Shaping a minibinder against a DUF669 domain-containing protein

This site asks a small helical protein to match a chemically mixed surface, where tryptophans and tyrosines lie among acidic and basic side chains and stretches of loop backbone. A binder must cover the aromatic rings without crowding them, while giving any polar group it buries a partner to replace water. The target is a DUF669 domain-containing protein from Eggerthellaceae, possibly a single domain of it, and the binder is a 64-residue minibinder with four helices.

Target sequence: MKPINWTEVQESTGSTILEPGAYVCRITDVHDVPGKEYLWVVFDVIEGPNAGIYAKMGPDDEWKHRFAQSYKDTAKGMFKAFYTRIQESNPGFVWNGTDERQFIGKEIGLLFRKEYYTGNDGADKERTVVDYAICSQDVRSGNFKVREPNDRRDDKSVPFGEARPYVAPAPMTGAYSPNGQTMDYSDVPFM

Starting binder: RSFLRMFAGLSEAKKQEVFAAVREEHREEGVPADVSDDAAYQMMLQYILQDEENKQKFEAIMNQ

Backbone model:
Amino acid sequence: MKPINWTEVQESTGSTILEPGAYVCRITDVHDVPGKEYLWVVFDVIEGPNAGIYAKMGPDDEWKHRFAQSYKDTAKGMFKAFYTRIQESNPGFVWNGTDERQFIGKEIGLLFRKEYYTGNDGADKERTVVDYAICSQDVRSGNFKVREPNDRRDDKSVPFGEARPYVAPAPMTGAYSPNGQTMDYSDVPFM
Amino acid sequence: RSFLRMFAGLSEAKKQEVFAAVREEHREEGVPADVSDDAAYQMMLQYILQDEENKQKFEAIMNQ
Repeated sequence: MKPINWTEVQESTGSTILEPGAYVCRITDVHDVPGKEYLWVVFDVIEGPNAGIYAKMGPDDEWKHRFAQSYKDTAKGMFKAFYTRIQESNPGFVWNGTDERQFIGKEIGLLFRKEYYTGNDGADKERTVVDYAICSQDVRSGNFKVREPNDRRDDKSVPFGEARPYVAPAPMTGAYSPNGQTMDYSDVPFM
Repeated sequence: RSFLRMFAGLSEAKKQEVFAAVREEHREEGVPADVSDDAAYQMMLQYILQDEENKQKFEAIMNQ
């Protein structure tokens, strides 16, 4: 074993990487990026052993607990799935269709997926990323499936814009169409 | 060739030019940030997945 100066090695404690799975979260902030027609949705976990995992993070760590939600014309179906999951997760909430700041403070279920990627130096790396939103009650009841890891290490010719990870699941009360039967648009990943 | 493999093959100076553009993009979103290079790389991954225009912006720097 090559000699290593362990006193210079920082213990890896600040990444706070969630394992693949589903988590009951709260939206803590929303940033509109109007020139590019997407939102940054900032969140924290609010239930289970990971509750509050991001609560002490400052602005420099926002990237660790946010995901993008596009509202481009081509993404409006996915955006509708997103706010529909928020309405389902927060009884009595009906989004007004225009003010994204209304999502702040709302509960949501988030499904996380493992991703393999190429690091800065070309090394093989892995991370856990938000896959899609689900009704928070489906997290509590175990009504979800974690997708297989997404391998992005060797995307020789794949445009990143075509690989959309967000797929609204079938009705949350059962993942009722697991086999991709004739479903409404929300069950088809690439339409 | 894939974006990430091209990035990995860049000189350190060129990587730093891309990271400067990533930091500028983040600042233009109204979030002040003094981020590490590792954080800048992770944010670049987020940006290129979200918008082809972001990807093209960073590719242009890589090819200068």

All structures and outcomes here are computed predictions, and none has been checked by experiment. Each round mutates the working design, the best binder so far, and is compared with it. Mutations are always in the binder, and target residues are identified as such.

Round 1. L4->Q changes a leucine in helix 1 that rests against target T118. The design ranks higher, and Q4 enters the working design. The glutamine keeps the contact with T118 and adds hydrogen bonds to the target backbone at T118 and R152, although binder Y41 loses its bond to the backbone of target G119. The likely advantage is that an amide can pair with backbone polar groups that leucine can only cover.

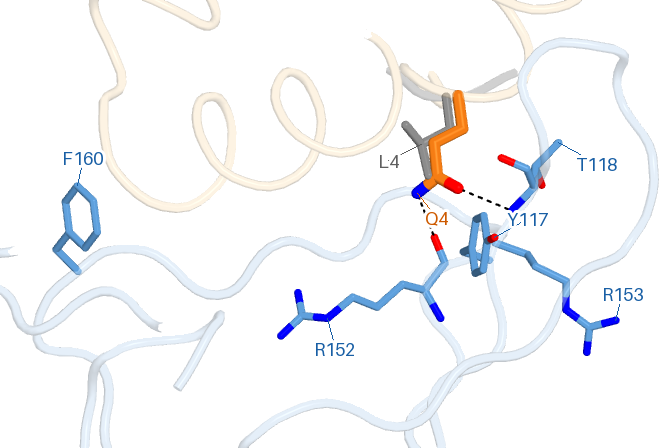
L4->Q beside target T118 and R152, with the old side chain in gray, the new one in orange and target residues in blue. Dashes in these pictures mark polar contacts in a single prediction; only those that persist from model to model count as bonds in the text.

Round 2. Q46->W replaces a helix 3 glutamine that lies against target W40 and hydrogen bonds to target R66 and the backbone of target W63. Predicted binding is about the same, so Q46 stays. The tryptophan meets target Y38, W40 and A68 in a shifted pose, but both hydrogen bonds are gone, and binder Y47 leaves W40. New aromatic contact seems to offset what is lost, with nothing to spare.

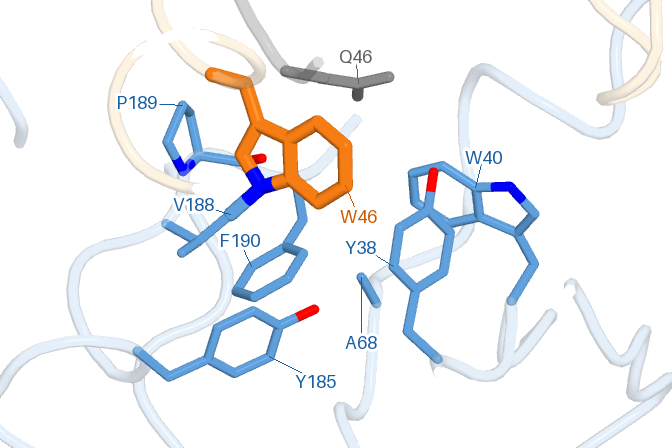
Q46->W with target Y38, W40 and A68.

Round 3. V31->L + L49->E alters a loop valine that only grazes target E62 and a helix 3 leucine with faint contacts to target R152, S157 and F160. The pair ranks higher, and both mutations are carried forward. In a shifted pose, L31 sits against target H31 and E49 forms a salt bridge with R152. Binder H26 gains a hydrogen bond to target R66, and Y41 recovers its bond to target G119, while Q4 loses its bond to R152. A carboxylate plausibly suits the nearby arginine better than leucine does, but the credit cannot be divided between the two mutations.

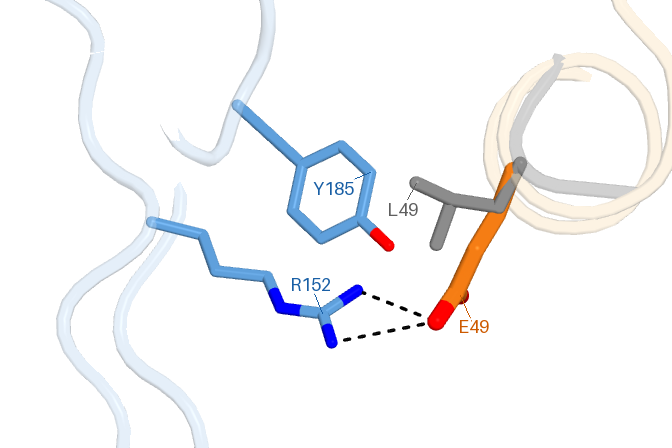
L49->E near target R152 and Y185, with the old binder laid onto the new pose.

Round 4. L45->R + E59->R replaces a helix 3 leucine lying on target Y117 and R127, along with a helix 4 glutamate that has no steady target contact. Predicted binding is weaker, and neither is kept. R45 still touches Y117 and forms a salt bridge with target E115, but it also brings a positive charge close to R127. That repulsion may outweigh the new bridge. R59 makes no steady contact, though an indirect effect of its reversed charge cannot be excluded.

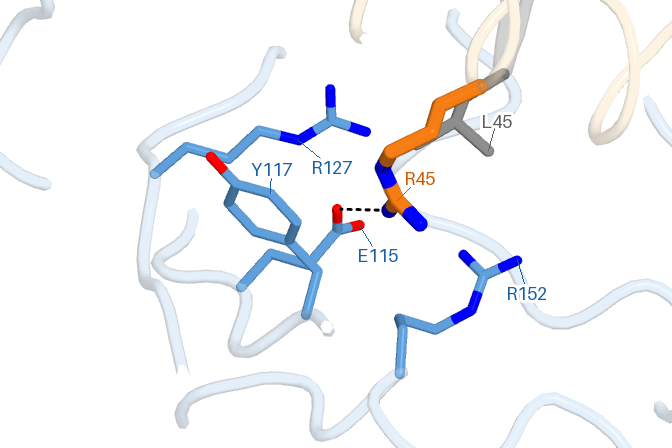
L45->R among target E115, Y117, R127 and R152.

Round 5. S2->H + E29->F changes a helix 1 serine that brushes target D154 and a helix 2 glutamate that touches target V33 and hydrogen bonds to target W40. The ranking hardly moves, and the working design stands. H2 remains peripheral, while F29 spreads across target H31, D32, V33, K36, Y38 and W40, with a backbone hydrogen bond to H31. The side-chain bond to W40 disappears, and binder M43 and Q46 stop packing against target W63. The broader contact may simply be balanced by these losses.

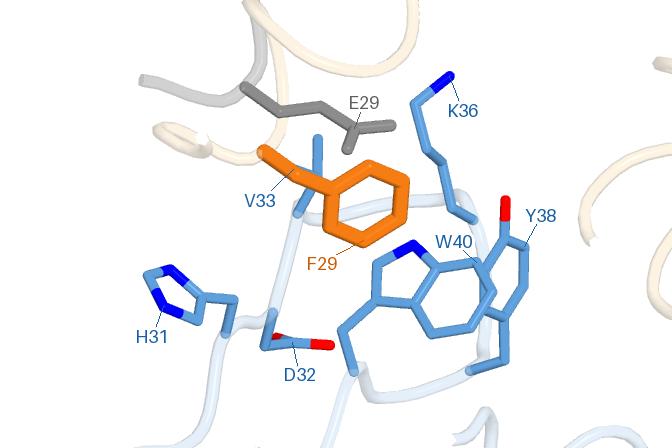
E29->F with target H31, D32, V33, K36, Y38 and W40.

Round 6. F3->Y + P32->D involves a helix 1 phenylalanine with no lasting target contact and a loop proline that rests on target P59. Predicted binding is essentially unchanged, so both are set aside. Y3 touches target S157 and makes a backbone-to-backbone hydrogen bond with target D155, while D32 keeps the contact with P59. Binder Y41 and M43 lose interactions with target G119 and W63, respectively, which may cancel the gains near the start of the chain.

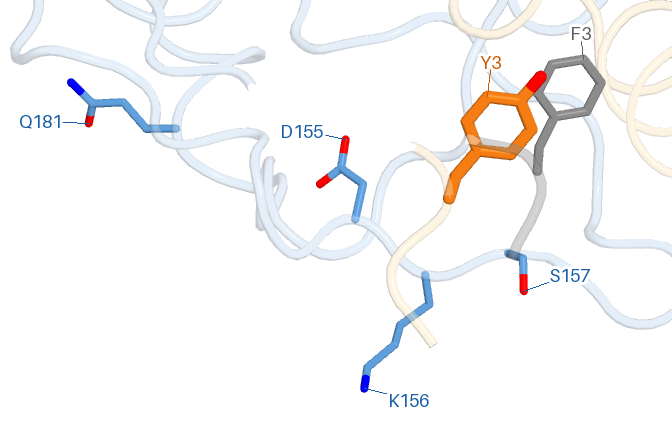
F3->Y near target D155, K156 and S157.

Round 7. D38->E + E53->A lengthens a helix 3 aspartate that skims target N120 and trims a helix 4 glutamate that skims target K36. The result ranks level with the working design and is not adopted. E38 makes only glancing contact with target Y117 and N120, and A53 has no steady partner. Both positions appear too marginal for these changes to register.

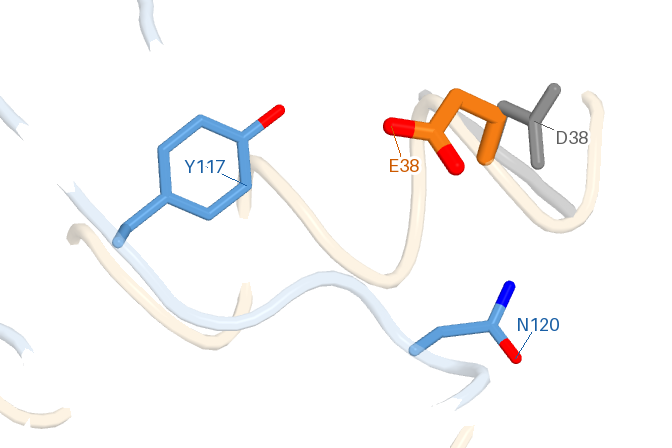
D38->E beside target Y117 and N120.

Round 8. F7->H + E53->D swaps a helix 1 phenylalanine lying against target N120 and shortens the glutamate at the edge of target K36. Predicted binding holds steady, leaving the working design as it is. H7 keeps the contact with N120 and adds a hydrogen bond to it, while D53 has no steady contact. A hydrogen bond must first displace water, which may explain why this one brings no net advantage.

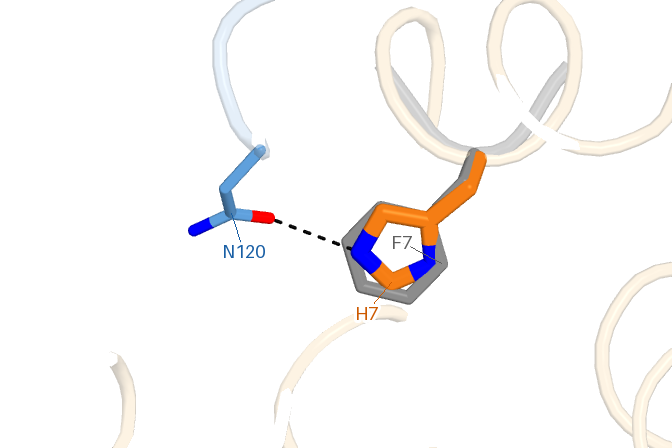
F7->H next to target N120.

Round 9. M43->W + K55->F puts aromatic rings in place of a helix 3 methionine that leans on target W63 and a helix 4 lysine without a steady partner. This design ranks lower and is dropped. W43 reaches target W40, E62, W63 and R66, and F55 touches target S157. However, the pose shifts: binder Q4 and R5 lose their packing on target T118 and D154, and H26 loses its hydrogen bond to R66. The added bulk probably disturbs the fit elsewhere, though either ring could be responsible.

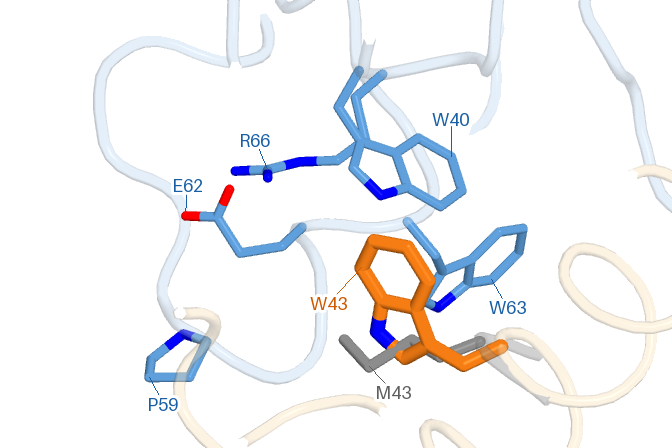
M43->W among target W40, P59, E62, W63 and R66.

Round 10. R1->Q removes the positive side chain from the first residue, which has only a faint contact with target D154. The ranking is about the same, and R1 remains. Q1 has no steady target contact, suggesting that the arginine contributes little despite the acidic residue nearby.

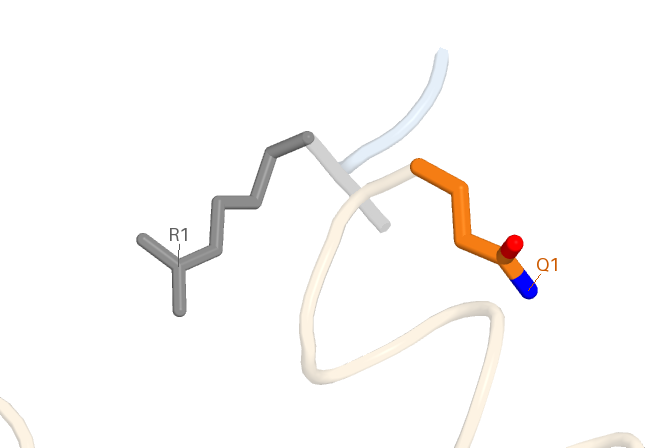
R1->Q with the old binder laid onto the new pose and no target residue close enough to be drawn.

Round 11. P32->Y places a large ring at the loop position where proline meets target P59. Predicted binding is neither stronger nor weaker, so the proline stays. Y32 rests on P59 as well, just as aspartate does in round 6. This position seems able to supply that contact with very different side chains.

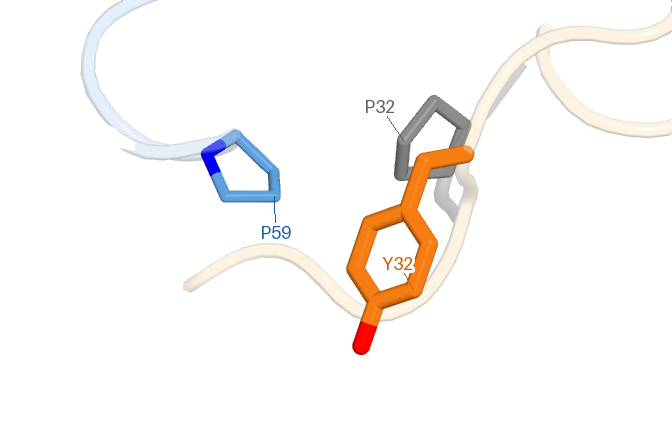
P32->Y beside target P59.

Round 12. A8->D + Q42->I changes a helix 1 alanine that sits against target D121 and a helix 3 glutamine that touches target W63 and hydrogen bonds to target Y117 and R127. Predicted binding weakens, and the pair is discarded. In a shifted pose, I42 contacts W63 and Y117 but cannot make either hydrogen bond. D8 leaves D121 and only brushes target N120, G122 and D154, while binder F7 and K15 lose their hold on N120. Both the missing bonds and an acid placed near acidic loops are plausible causes, and this round cannot separate them.

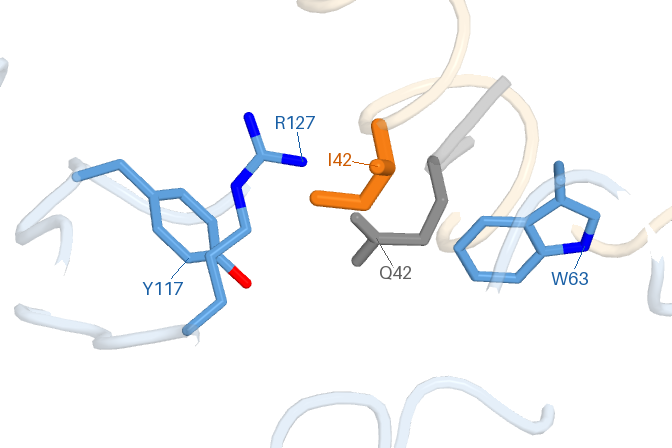
Q42->I with target W63, Y117 and R127.

Round 13. R1->Q + N54->K combines the mutation from round 10 with the replacement of a helix 4 asparagine that hydrogen bonds to target K36 and Y38. The design ranks about even and is not retained. Q1 again has no steady partner, and K54 only grazes target V33, K36 and Y38. Binder D51 gives up its salt bridge with target K72 and hydrogen bonds to Y38 instead, so this polar edge may compensate by exchanging partners.

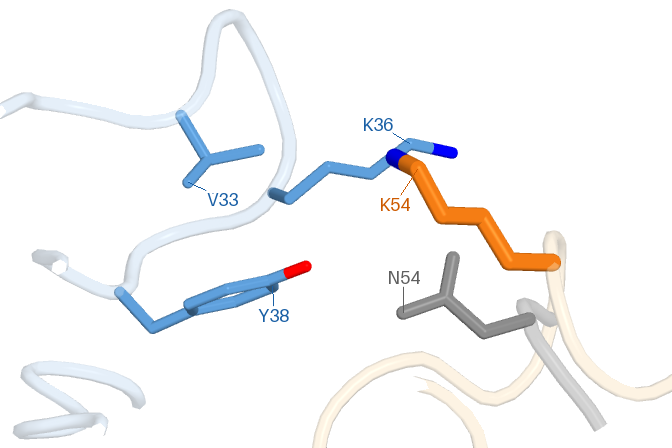
N54->K near target V33, K36 and Y38.

Round 14. L45->M substitutes methionine for the helix 3 leucine lying on target Y117 and R127. There is no appreciable change in predicted binding, and L45 is retained. M45 covers the same two residues. Together with round 4, this suggests that the spot accepts uncharged, hydrophobic side chains of similar size more readily than a positive one.

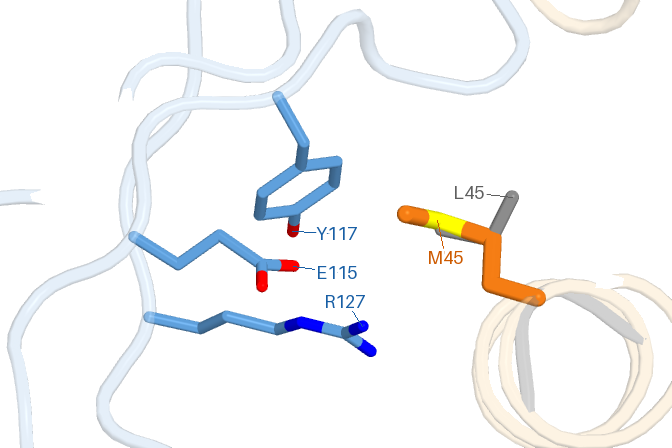
L45->M with target E115, Y117 and R127.

Round 15. A39->L enlarges a helix 3 alanine that sits against target D60. The design ranks far lower, and the alanine stays. L39 contacts target W63 instead, while the preceding binder loop loses its packing: L31 leaves target H31, and P32 and V35 leave target P59. The likely explanation is that a small side chain here lets the loop settle against the target, whereas leucine wedges it away.

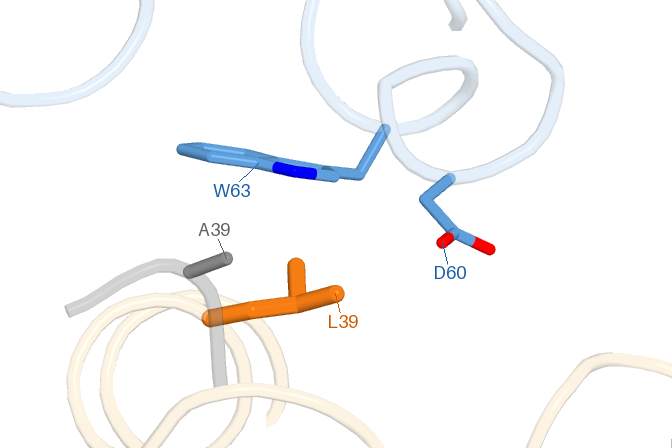
A39->L beside target D60 and W63.

Round 16. L31->I moves the branch point of the loop side chain that rests on target H31. Predicted binding is much the same, and the working design keeps leucine. I31 makes the same contact, so the exact shape of this hydrophobic group appears to matter little between the two isomers.

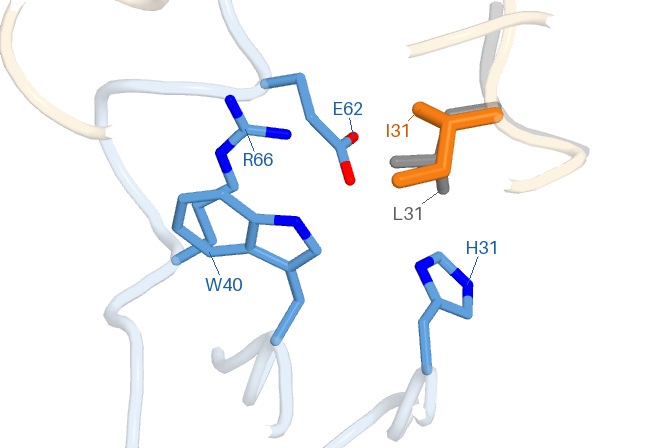
L31->I with target H31, W40, E62 and R66.

The best design overall is the one from round 3, carrying L4->Q + V31->L + L49->E. It ranks far higher than the starting binder, and its interface is predicted with confidence.

Final binder: RSFQRMFAGLSEAKKQEVFAAVREEHREEGLPADVSDDAAYQMMLQYIEQDEENKQKFEAIMNQ

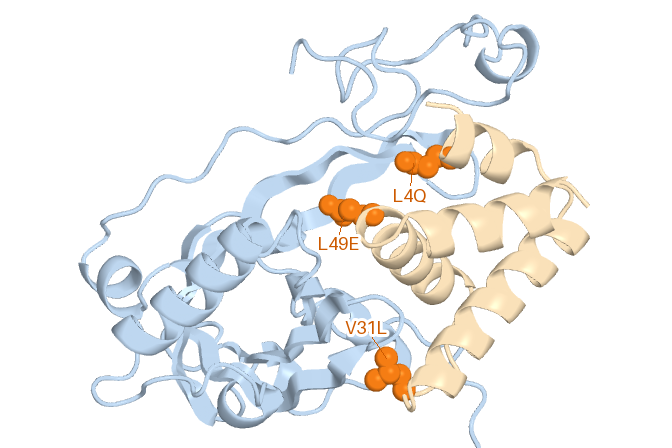
The whole final complex, with the target in pale blue, the binder in pale orange and the side chains that differ from the start as orange spheres.

The predictions favor an interface built around binder helix 3. A small residue at 39 fits against target D60, Y41 engages target residues 117 to 120, and Q42 hydrogen bonds to target Y117 and R127. M43 and Q46 lie against target W63, and leucine or methionine at 45 covers Y117 and R127. Around this core, the models favor glutamine at 4 to pair with the target backbone at T118. They also favor an acid at 49 facing target R152 together with leucine at 31 on target H31, where isoleucine serves about as well.

The clearest thing to avoid is bulk at binder position 39. With less certainty, because these mutations come in pairs, the predictions disfavor a positive charge at 45, aromatic rings at 43 and 55 together, and an acid at 8 combined with loss of the amide at 42. The substitutions tried at 1, 32 and 53 make little difference, and large rings at 29 or 46 bring no net gain. What the predictions reward on this target is matched polar chemistry that leaves the existing close fit intact.